# Substitutions in an antibody Fv against a bacterial antibiotic biosynthesis monooxygenase

The target is a bacterial antibiotic biosynthesis monooxygenase, or possibly one domain of it. The site is a helical surface with adjoining loops, rich in charged and polar side chains.

Target sequence: MFAVIYRFKLKPQQEKSYQQYWRTIVNYFVKHRGAMGCCLHKGEDGLWLAYSRWPDKATRDAAWPGGQAPNENLPIEIKETIRKMQAIRQENQDLEQYDELCFDVVEDLLNFVDA

Starting Fv: VH: QVQLTESGPGLVAPSQSLSITCTVSGFSLTKSLVHWVRQPPGKGLEWLVVIRSSGETRYNSALKSRLSISKDNSKSQVFLKMNSLQTDDTAMYYCARFGSSGYWGQGTTLTVSS VL: DIELTQSPATLSVTPGDSVSLSCRASQSNITPIHWYQQKSHESPRLLIKYDSRLDSGIPSRFSGSGSGTDFTLSINSVETEDFGMYFCQQRDNWRATFGGGTKLEIK

Here is the predicted structure of the unmutated complex.
């Protein structure tokens, strides 16, 4: 299993909108692009962390090559939601830049509760 | 306030190397990206390179064999080097911090002429 | 690599006219477009950021719109200080791309 960690700052007035966009995009990618899900975290210092899971790096790269939509057409609603999320991300990265971190999952002891 | 200032040689002969310094103030190079952009006389803007907060770099693919970028975080300076200059490298050279306020230096003119 | 194509290359107008400047991406673009104005012998000035937000101090006669591959800078009632060059910009994977520019000039 492959994990990607995103770190970023959000302004207080951006938090609800960002969560809505992130939820829409994650649900689409879980359903259609092989994503295994995401945990979005808010830290004490205003630093946010998104933990994303994929079966492997190849599946993630095929779904989201270099941070761009792949050759397959995305629905218009999903493209617009990605643009809105990326506008928030780029604004905050323009102020304070964080690189994504990539990991192989060595051991998974997370305990999930059914919804 | 954020400020960027370029300094360079002005006139350089063909086949020589360019060395330009961008001195920044009002922000930290450990948290921000700095770009270089050039503009030949009467022409558009051509992006050259970025140096990221980590020191990692991205180059214009057409020019990458001739470009290098580095920085000194403690001196608040970014350094651009370009080798094998030709007359079509004559341009205004800008450093910039893109973002919500869009900061550019005033630019420095490079003329490549024998 | 994403290319940005601006059209027209030159746009001649009378003050008071309303105009639209086109910026087209070579492939579907999921990152925001920014717009810059540049007057003779000056550095570029940010006008529109993150697709549609005015930068501080930019008059409301400027607006940005678009999606997919097609983006537009609109100027309602052009004023004499608006003449100059206009560039669109996109940033992706830390790289920046500029359009070739549109010259707005007095008719």
């Amino acid at each position: 299993m492959f994990a990607v960690i995103y770190r970023f700052k959000l302004k207080p007035q951006q938090e609800k909108s960002y969560q809505q966009y992130w939820r829409t995009i994650v649900n689409y990618f879980v359903k259609h692009r092989g994503a295994m899900g995401c945990c979005l975290h808010k830290g004490e210092d205003g630093l946010w962390l998104a933990y994303s899971r994929w079966p492997d790096k190849a599946t993630r790269d095929a779904a989201w090559p270099g941070g761009q939509a792949p050759n397959e057409n995305l629905p218009i609603e999903i493209k617009e939601t990605i643009r809105k999320m990326q506008a928030i991300r780029q604004e905050n990265q323009d102020l304070e830049q964080y690189d994504e971190l990539c990991f192989d999952v060595v051991e998974d002891l997370l305990n999930f509760v059914d919804a | 306030q954020v400020q960027l200032t370029e300094s360079g040689p002005g006139l350089v002969a063909p086949s020589q190397s360019l060395s330009i310094t961008c001195t920044v103030s009002g922000f930290s190079l450990t948290k921000s990206l700095v770009h270089w952009v050039r503009q030949p006389p009467g022409k558009g803007l051509e992006w050259l390179v970025v140096i990221r907060s980590s020191g990692e770099t991205r180059y214009n693919s057409a020019l990458k064999s001739r470009l290098s970028i580095s920085k000194d975080n403690s001196k608040s300076q970014v350094f651009l080097k370009m080798n094998s200059l030709q007359t079509d490298d004559t341009a205004m050279y800008y450093c910039a911090r893109f973002g919500s306020s869009g900061y550019w230096g005033q630019g420095t003119t490079l003329t490549v002429s024998s | 690599d994403i290319e940005l194509t601006q059209s027209p290359a030159t746009l001649s107008v009378t003050p008071g006219d309303s105009v639209s400047l086109s910026c087209r991406a070579s492939q579907s673009n999921i990152t925001p477009i920014h717009w810059y104005q540049q007057k003779s012998h000056e550095s570029p000035r940010l006008l529109i950021k993150y697709d549609s937000r005015l930068d501080s101090g930019i008059p409301s006669r400027f607006s940005g719109s678009g999606s997919g591959t097609d983006f537009t800078l609109s100027i309602n009632s052009v004023e004499t200080e608006d003449f100059g060059m206009y560039f669109c910009q996109q940033r992706d994977n830390w790289r920046a791309t500029f359009g070739g520019g549109t010259k707005l000039e007095i008719k």

HC and LC mark the antibody's heavy and light chains, each numbered sequentially, and residues without a chain label belong to the target. All structures and binding outcomes here are computed, and none has been tested experimentally. Each trial modifies the current lead, initially the starting Fv.

## LC R91K

LC Arg91, in CDR-L3, forms a salt bridge with Asp94, lies against Gln90 and hydrogen bonds to it through the backbone. The predicted binding outcome for R91K, with the current lead as the point of comparison, is a loss.

Lysine keeps these contacts, while LC Tyr50 gives up its hydrogen bond to Asp94 and picks up contacts nearby. Arginine's broad guanidinium may organize this polar cluster better than charge alone can.

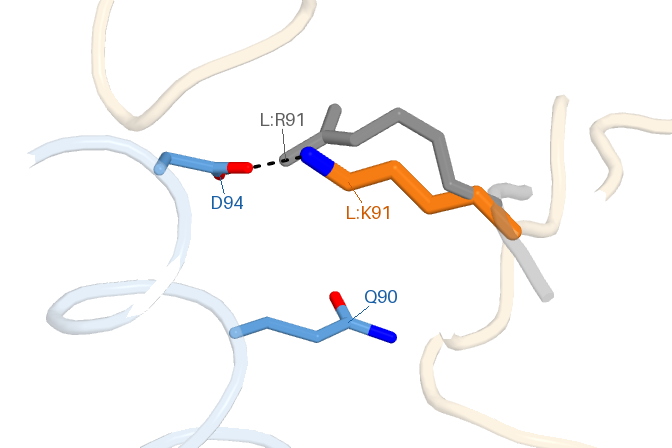
LC R91K beside Gln90 and Asp94, with the old side chain gray, the new one orange and target residues blue. Here and below, any dashes link polar atoms that lie close in one sampled model; the description keeps to bonds found in a majority of the models.

## LC I30P + D51E + D92G

LC Ile30 rests on Ile82, LC Asp51 pairs with Arg83, and LC Asp92 hydrogen bonds to Gln68. Against the target, this variant is predicted to perform far worse than the current lead.

The glutamate keeps the salt bridge, but proline leaves Ile82 and glycine only grazes Gln68. LC Thr31 and LC Phe71 lose Arg83, and HC Arg97 loses its bond to Asp94. Proline may distort CDR-L1, though any of the substitutions could contribute.

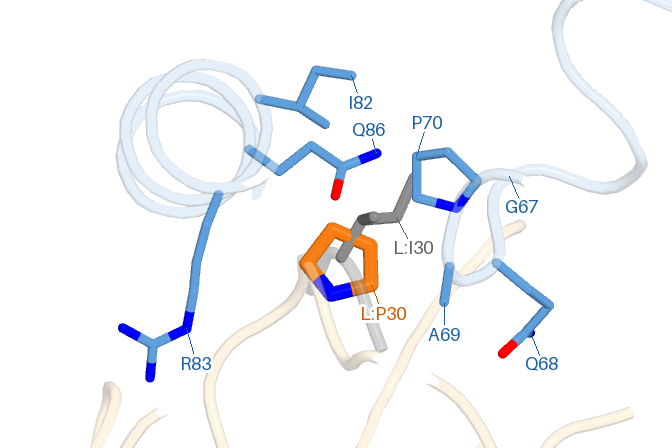
LC I30P with Gln68, Ile82 and Arg83.

## LC R53G

LC Arg53, in CDR-L2, forms a salt bridge with Glu91 but also sits near the like charge of Lys11. The model marks R53G as a likely looser binder than the current lead.

Glycine makes no lasting contact. The salt bridge is apparently worth more than relief from any repulsion, and the loop may also become more flexible.

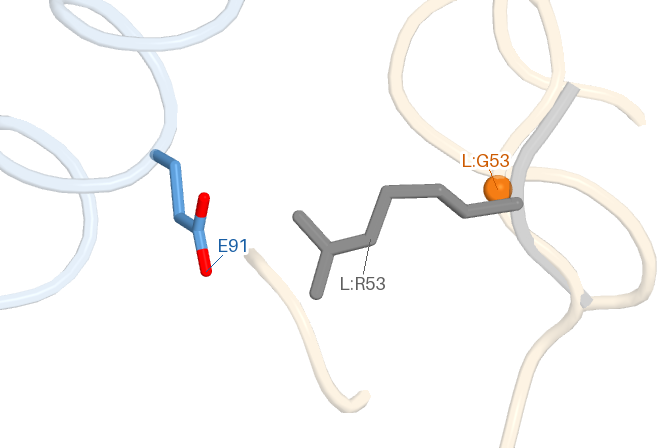
LC R53G near Glu91.

## HC K31Y

HC Lys31, in CDR-H1, lies against Glu96 and shares a main-chain hydrogen bond with Gln97. Relative to the current lead, the computed outcome for K31Y is a loss.

Tyrosine preserves both contacts, and LC Ile30 gains one with Pro65, so the contacts do not explain the result. Removing a positive charge beside an acidic loop is one possible cost.

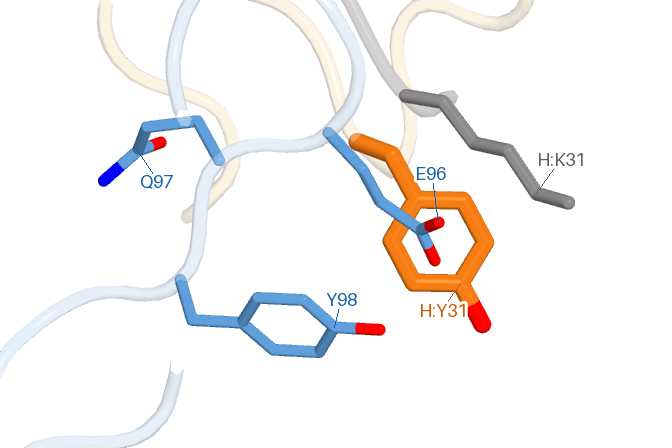
HC K31Y alongside Glu96, Gln97 and Tyr98.

## LC I30L

LC Ile30, in CDR-L1, makes a hydrophobic contact with Ile82. The I30L variant is predicted to perform better against the target than the current lead.

Leucine keeps Ile82 and also reaches Lys79. Moving the branch one carbon outward probably improves the fit against the helix, where lysine's aliphatic stem offers nonpolar surface. I30L is carried forward.

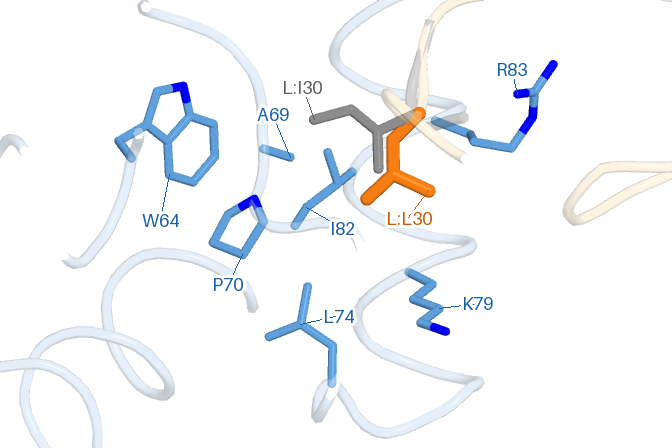
LC I30L among Leu74, Lys79, Ile82 and Arg83.

## HC K31Y + HC F98L + LC L30F

HC Lys31 contacts Glu96 and Gln97, HC Phe98 only brushes Asp94, and LC Leu30 sits on Lys79 and Ile82. Modeled binding comes out on par with the current lead, which stays.

The new LC phenylalanine extends to Pro65, Asn71 and Leu74, the HC tyrosine adds Tyr98, and the HC leucine remains marginal. Since K31Y was unfavorable alone, the other changes may offset it, but their shares cannot be separated.

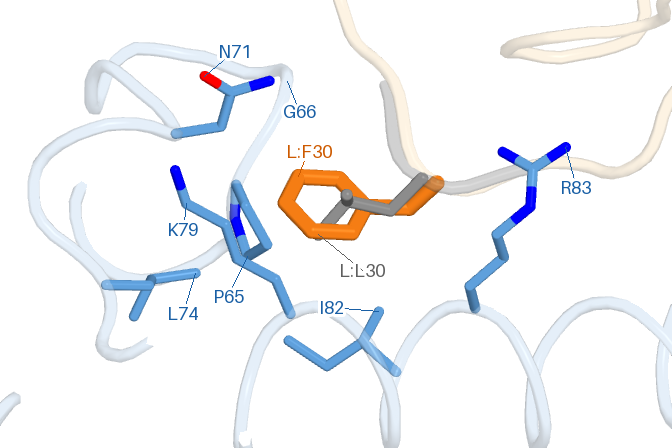
LC L30F with Pro65, Asn71, Leu74, Lys79 and Ile82.

## LC N29L

LC Asn29 has no persistent target contact in the current lead. Against that lead, the predicted binding outcome for N29L is a gain.

The leucine's backbone hydrogen bonds to Arg83, as the asparagine's did in the starting Fv. LC Ser28 gains a backbone bond to Asn71, and LC Trp94 meets Gln93 and Gln97. Leucine probably helps by settling CDR-L1, since its own bond needs no side chain. N29L is kept.

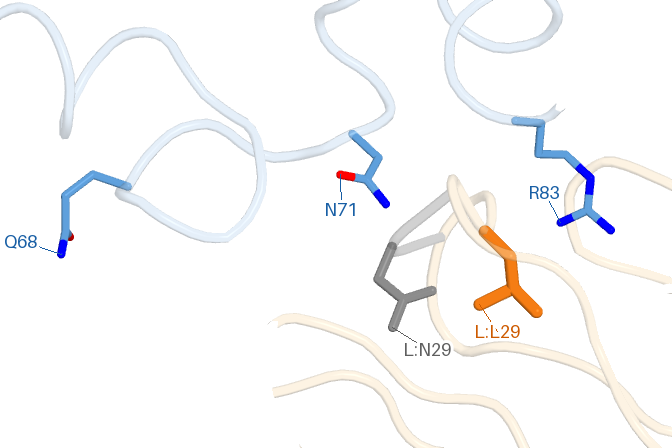
LC N29L near Gln68, Asn71 and Arg83.

## HC G99S

HC Gly99, in CDR-H3, is at the edge of contact with Asp94. The G99S variant is expected to perform worse against the target than the current lead.

Serine comes no closer, and LC Trp94 loses Gln93 and Gln97, although HC Arg52 regains contact with Gln97. The loop may need glycine's small size or backbone freedom.

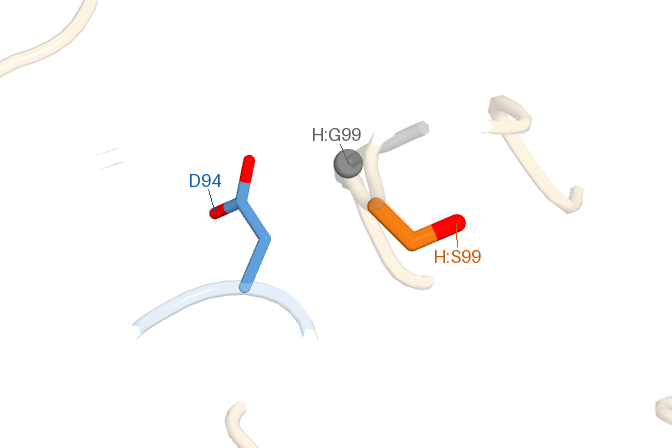
HC G99S near Asp94.

## HC R52K + LC I33V + LC Y50W

HC Arg52 pairs with Asp99, and LC Ile33 skims Arg83. LC Tyr50 lies on Gln90 and Glu91 and hydrogen bonds to Asp94. The model puts this variant about level with the current lead, which is retained.

Lysine keeps the salt bridge and adds Gln97, while valine stays peripheral. Tryptophan covers Ala87 and Glu91 but drops Gln90 and the Asp94 bond. These exchanges may roughly cancel.

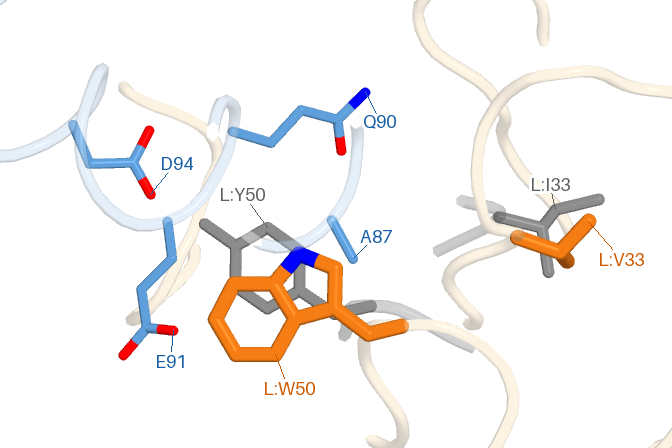
LC Y50W and LC I33V with Ala87, Gln90, Glu91 and Asp94.

## HC S32Q + L33Y + R52G

HC Ser32 scarcely reaches Leu95, HC Leu33 rests on Gln97, and HC Arg52 forms a salt bridge with Asp99. Compared with the current lead, the computed binding outcome is a gain.

Glutamine hydrogen bonds to the backbone of Gln93 and Asp94. Tyrosine lies over Gln97 and Tyr98, bonding to the backbone of Tyr98 and Asp99 and to the Asp99 side chain. Glycine gives up the salt bridge but may make room for the ring. HC Arg97 and HC Ser100 also gain interactions with Asp94.

Satisfying the target's exposed main chain plausibly outweighs the lost ion pair, though no single substitution can take the credit here. All three are carried forward.

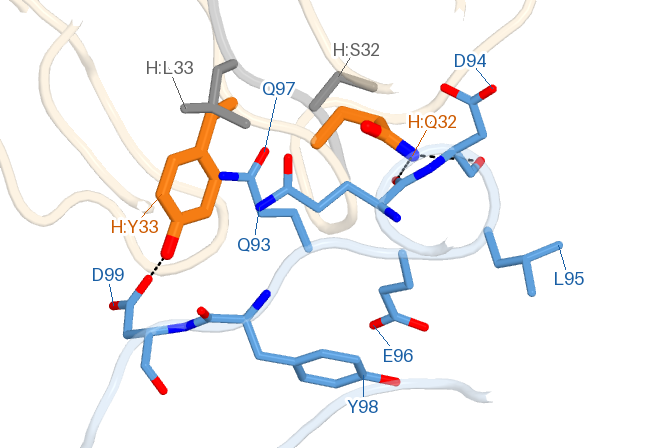
HC L33Y and HC S32Q along the segment from Gln93 to Asp99.

## HC Y33N

HC Tyr33 covers Gln97 and Tyr98 and hydrogen bonds to Tyr98 and Asp99. Against the target, the Y33N variant is predicted to perform worse than the current lead.

Asparagine contacts only Gln97, and LC Asn93 loses its bonds to Gln97 and Tyr98. A short polar side chain apparently cannot span this loop.

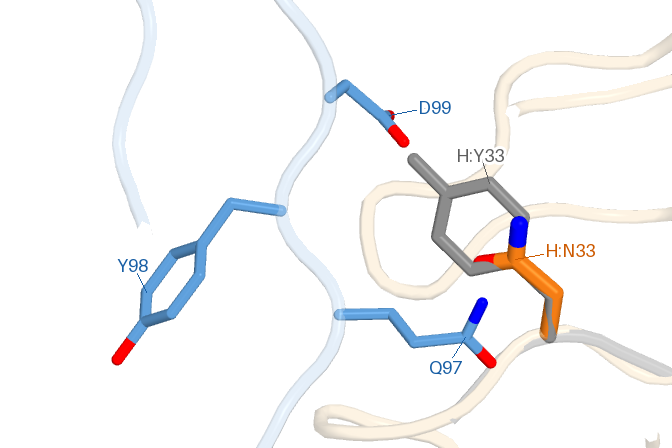
HC Y33N with Gln97, Tyr98 and Asp99.

## HC G99Y

HC Gly99 now lies just within reach of Gln90, Gln93 and Asp94. The model marks G99Y as likely to bind far more loosely than the current lead.

Tyrosine presses against Gln93 and Gln97 and hydrogen bonds to the latter. However, HC Ser100 loses Glu91, LC Arg91 loses a bond to Gln90, and LC Asn93 loses one to Gln97. Taken with the serine result, this suggests that a side chain here disturbs its neighbors, and a bulky one more so.

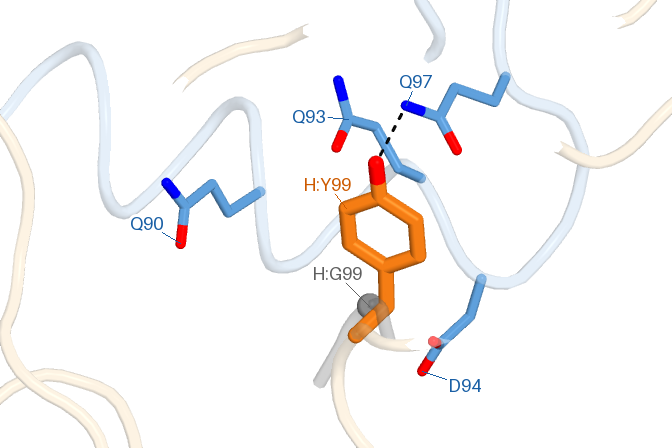
HC G99Y among Gln90, Gln93, Asp94 and Gln97.

## HC E56S

HC Glu56, in CDR-H2, is in marginal contact with the similarly charged Asp99. The predicted outcome for E56S, measured against the current lead, is a wash.

Serine is equally peripheral, so any repulsion was probably weak. The glutamate stays.

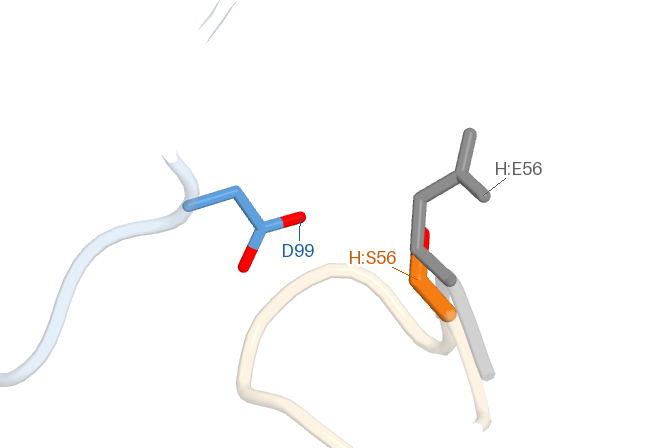
HC E56S near Asp99.

## HC S100Y

HC Ser100, in CDR-H3, touches Glu91 and hydrogen bonds to Asp94 through both backbone and hydroxyl. The S100Y variant is expected to perform worse than the current lead.

Tyrosine lies against Glu91 and Asp94 but makes neither hydrogen bond. A small donor seems to suit this carboxylate better than a ring.

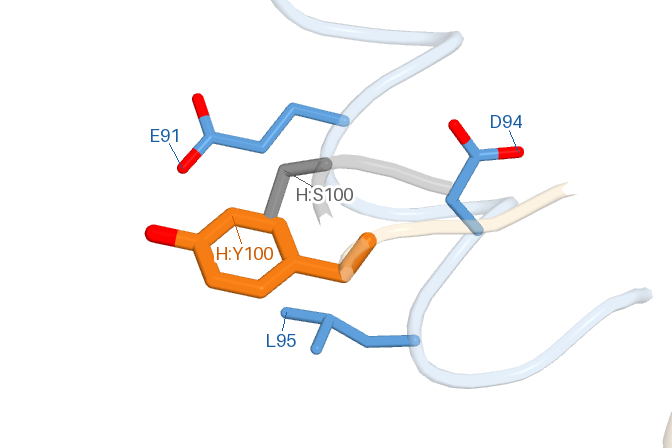
HC S100Y with Glu91, Asp94 and Leu95.

## LC I33V

LC Ile33 only grazes Arg83. Modeled binding for I33V alone is about equal to that of the current lead, which is unchanged.

Valine is just as remote, consistent with a position that contributes little directly. HC Ser100 loses a hydrogen bond to Asp94 without evident cost.

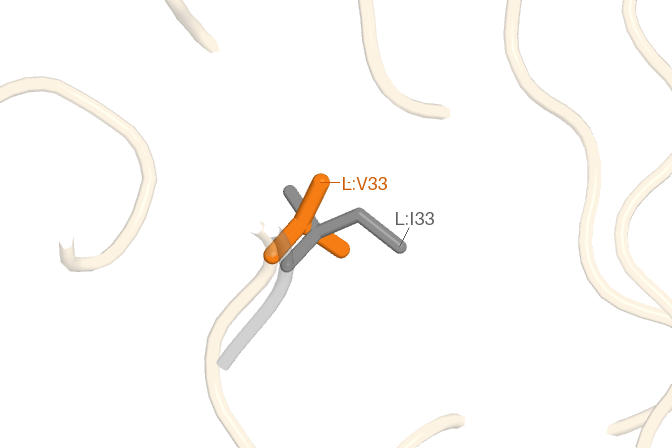
LC I33V, with no target residue close enough to be drawn.

## HC Y33M

HC Tyr33 combines ring contacts to Gln97 and Tyr98 with hydrogen bonds to Tyr98 and Asp99. With the current lead as the comparison, the computed outcome for Y33M is a loss.

Methionine retains only Gln97. HC Ser53 gains bonds to Gln97, but LC Gln27 and LC Ser28 lose bonds around Asn71 and Lys79. Hydrophobic length apparently cannot replace a ring tipped with a hydroxyl.

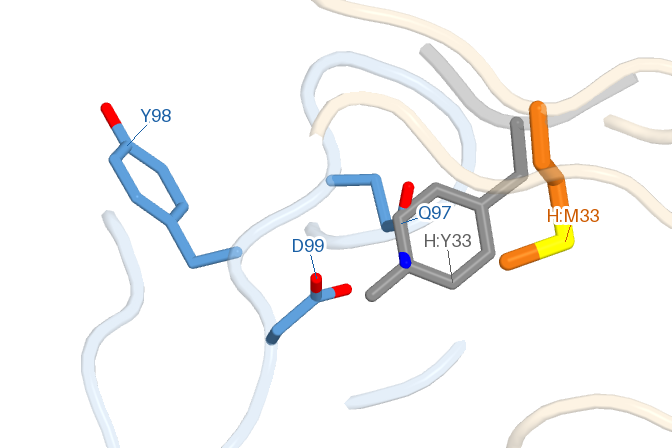
HC Y33M beside Gln97, Tyr98 and Asp99.

## HC Y33K + HC S101R + LC Y50E

HC Tyr33 spans Gln97 to Asp99, HC Ser101 brushes Asp94, and LC Tyr50 covers Ala87, Gln90 and Glu91. Against the target, this variant is predicted to perform worse than the current lead.

Lysine forms a salt bridge with Asp99, arginine engages Asp94, and HC Lys31 pairs with Glu96. Yet the tyrosine contacts of HC position 33 are gone, and the new LC glutamate loses Gln90 while sitting against the like-charged Glu91. Either could outweigh the added charge pairing.

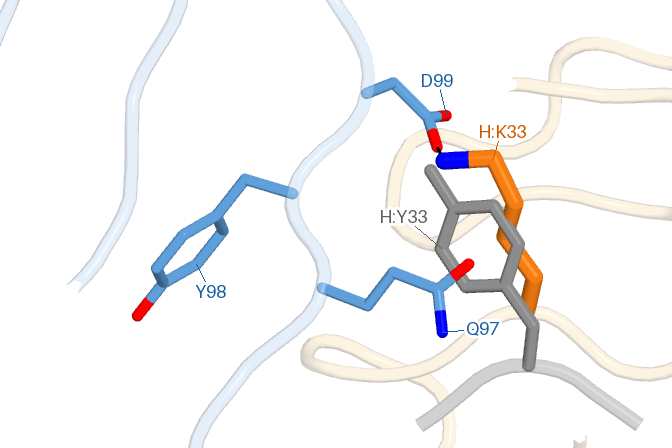
HC Y33K with Gln97, Tyr98 and Asp99.

## The best design and what the target favors

The best design carries LC N29L + I30L and HC S32Q + L33Y + R52G. It is predicted to bind far better than the starting Fv, and its interface is modeled with confidence.

Final Fv: VH: QVQLTESGPGLVAPSQSLSITCTVSGFSLTKQYVHWVRQPPGKGLEWLVVIGSSGETRYNSALKSRLSISKDNSKSQVFLKMNSLQTDDTAMYYCARFGSSGYWGQGTTLTVSS VL: DIELTQSPATLSVTPGDSVSLSCRASQSLLTPIHWYQQKSHESPRLLIKYDSRLDSGIPSRFSGSGSGTDFTLSINSVETEDFGMYFCQQRDNWRATFGGGTKLEIK

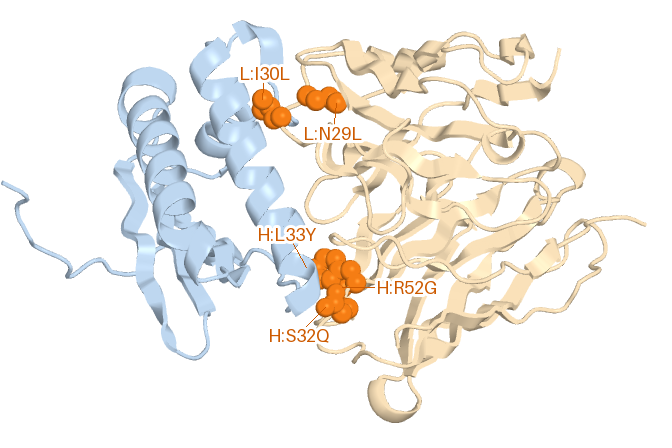
The whole final complex, with the target pale blue, the binder pale orange and side chains that differ from the start as orange spheres.

At one end of the site, the predictions favor leucine at LC 30, filling the patch formed by Pro65, Asn71, Leu74, Lys79 and Ile82. They also favor leucine at LC 29, whose backbone joins LC Thr31 and LC Asp51 in holding Arg83. Along the helix, they favor keeping arginine at LC 53 for Glu91 and at LC 91 beside Gln90. Asp94 is met by HC Arg97 and a small hydrogen-bonding residue at HC 100.

At the other end, they favor tyrosine at HC 33, whose ring and hydroxyl engage Gln97 to Asp99, accompanied by HC Gln32 and HC Gly52. LC Asn93 and LC Trp94 continue the contact out to Glu100. HC 56 and LC 33 tolerate the substitutions tried.

The predictions argue against a side chain at HC 99, tyrosine at HC 100 or on its own at HC 31, and replacing HC Tyr33. Proline at LC 30 and glutamate at LC 50 are suspect, though each was tried only in combination. Extra contacts or charges appear to be of little use here when they displace existing hydrogen bonds.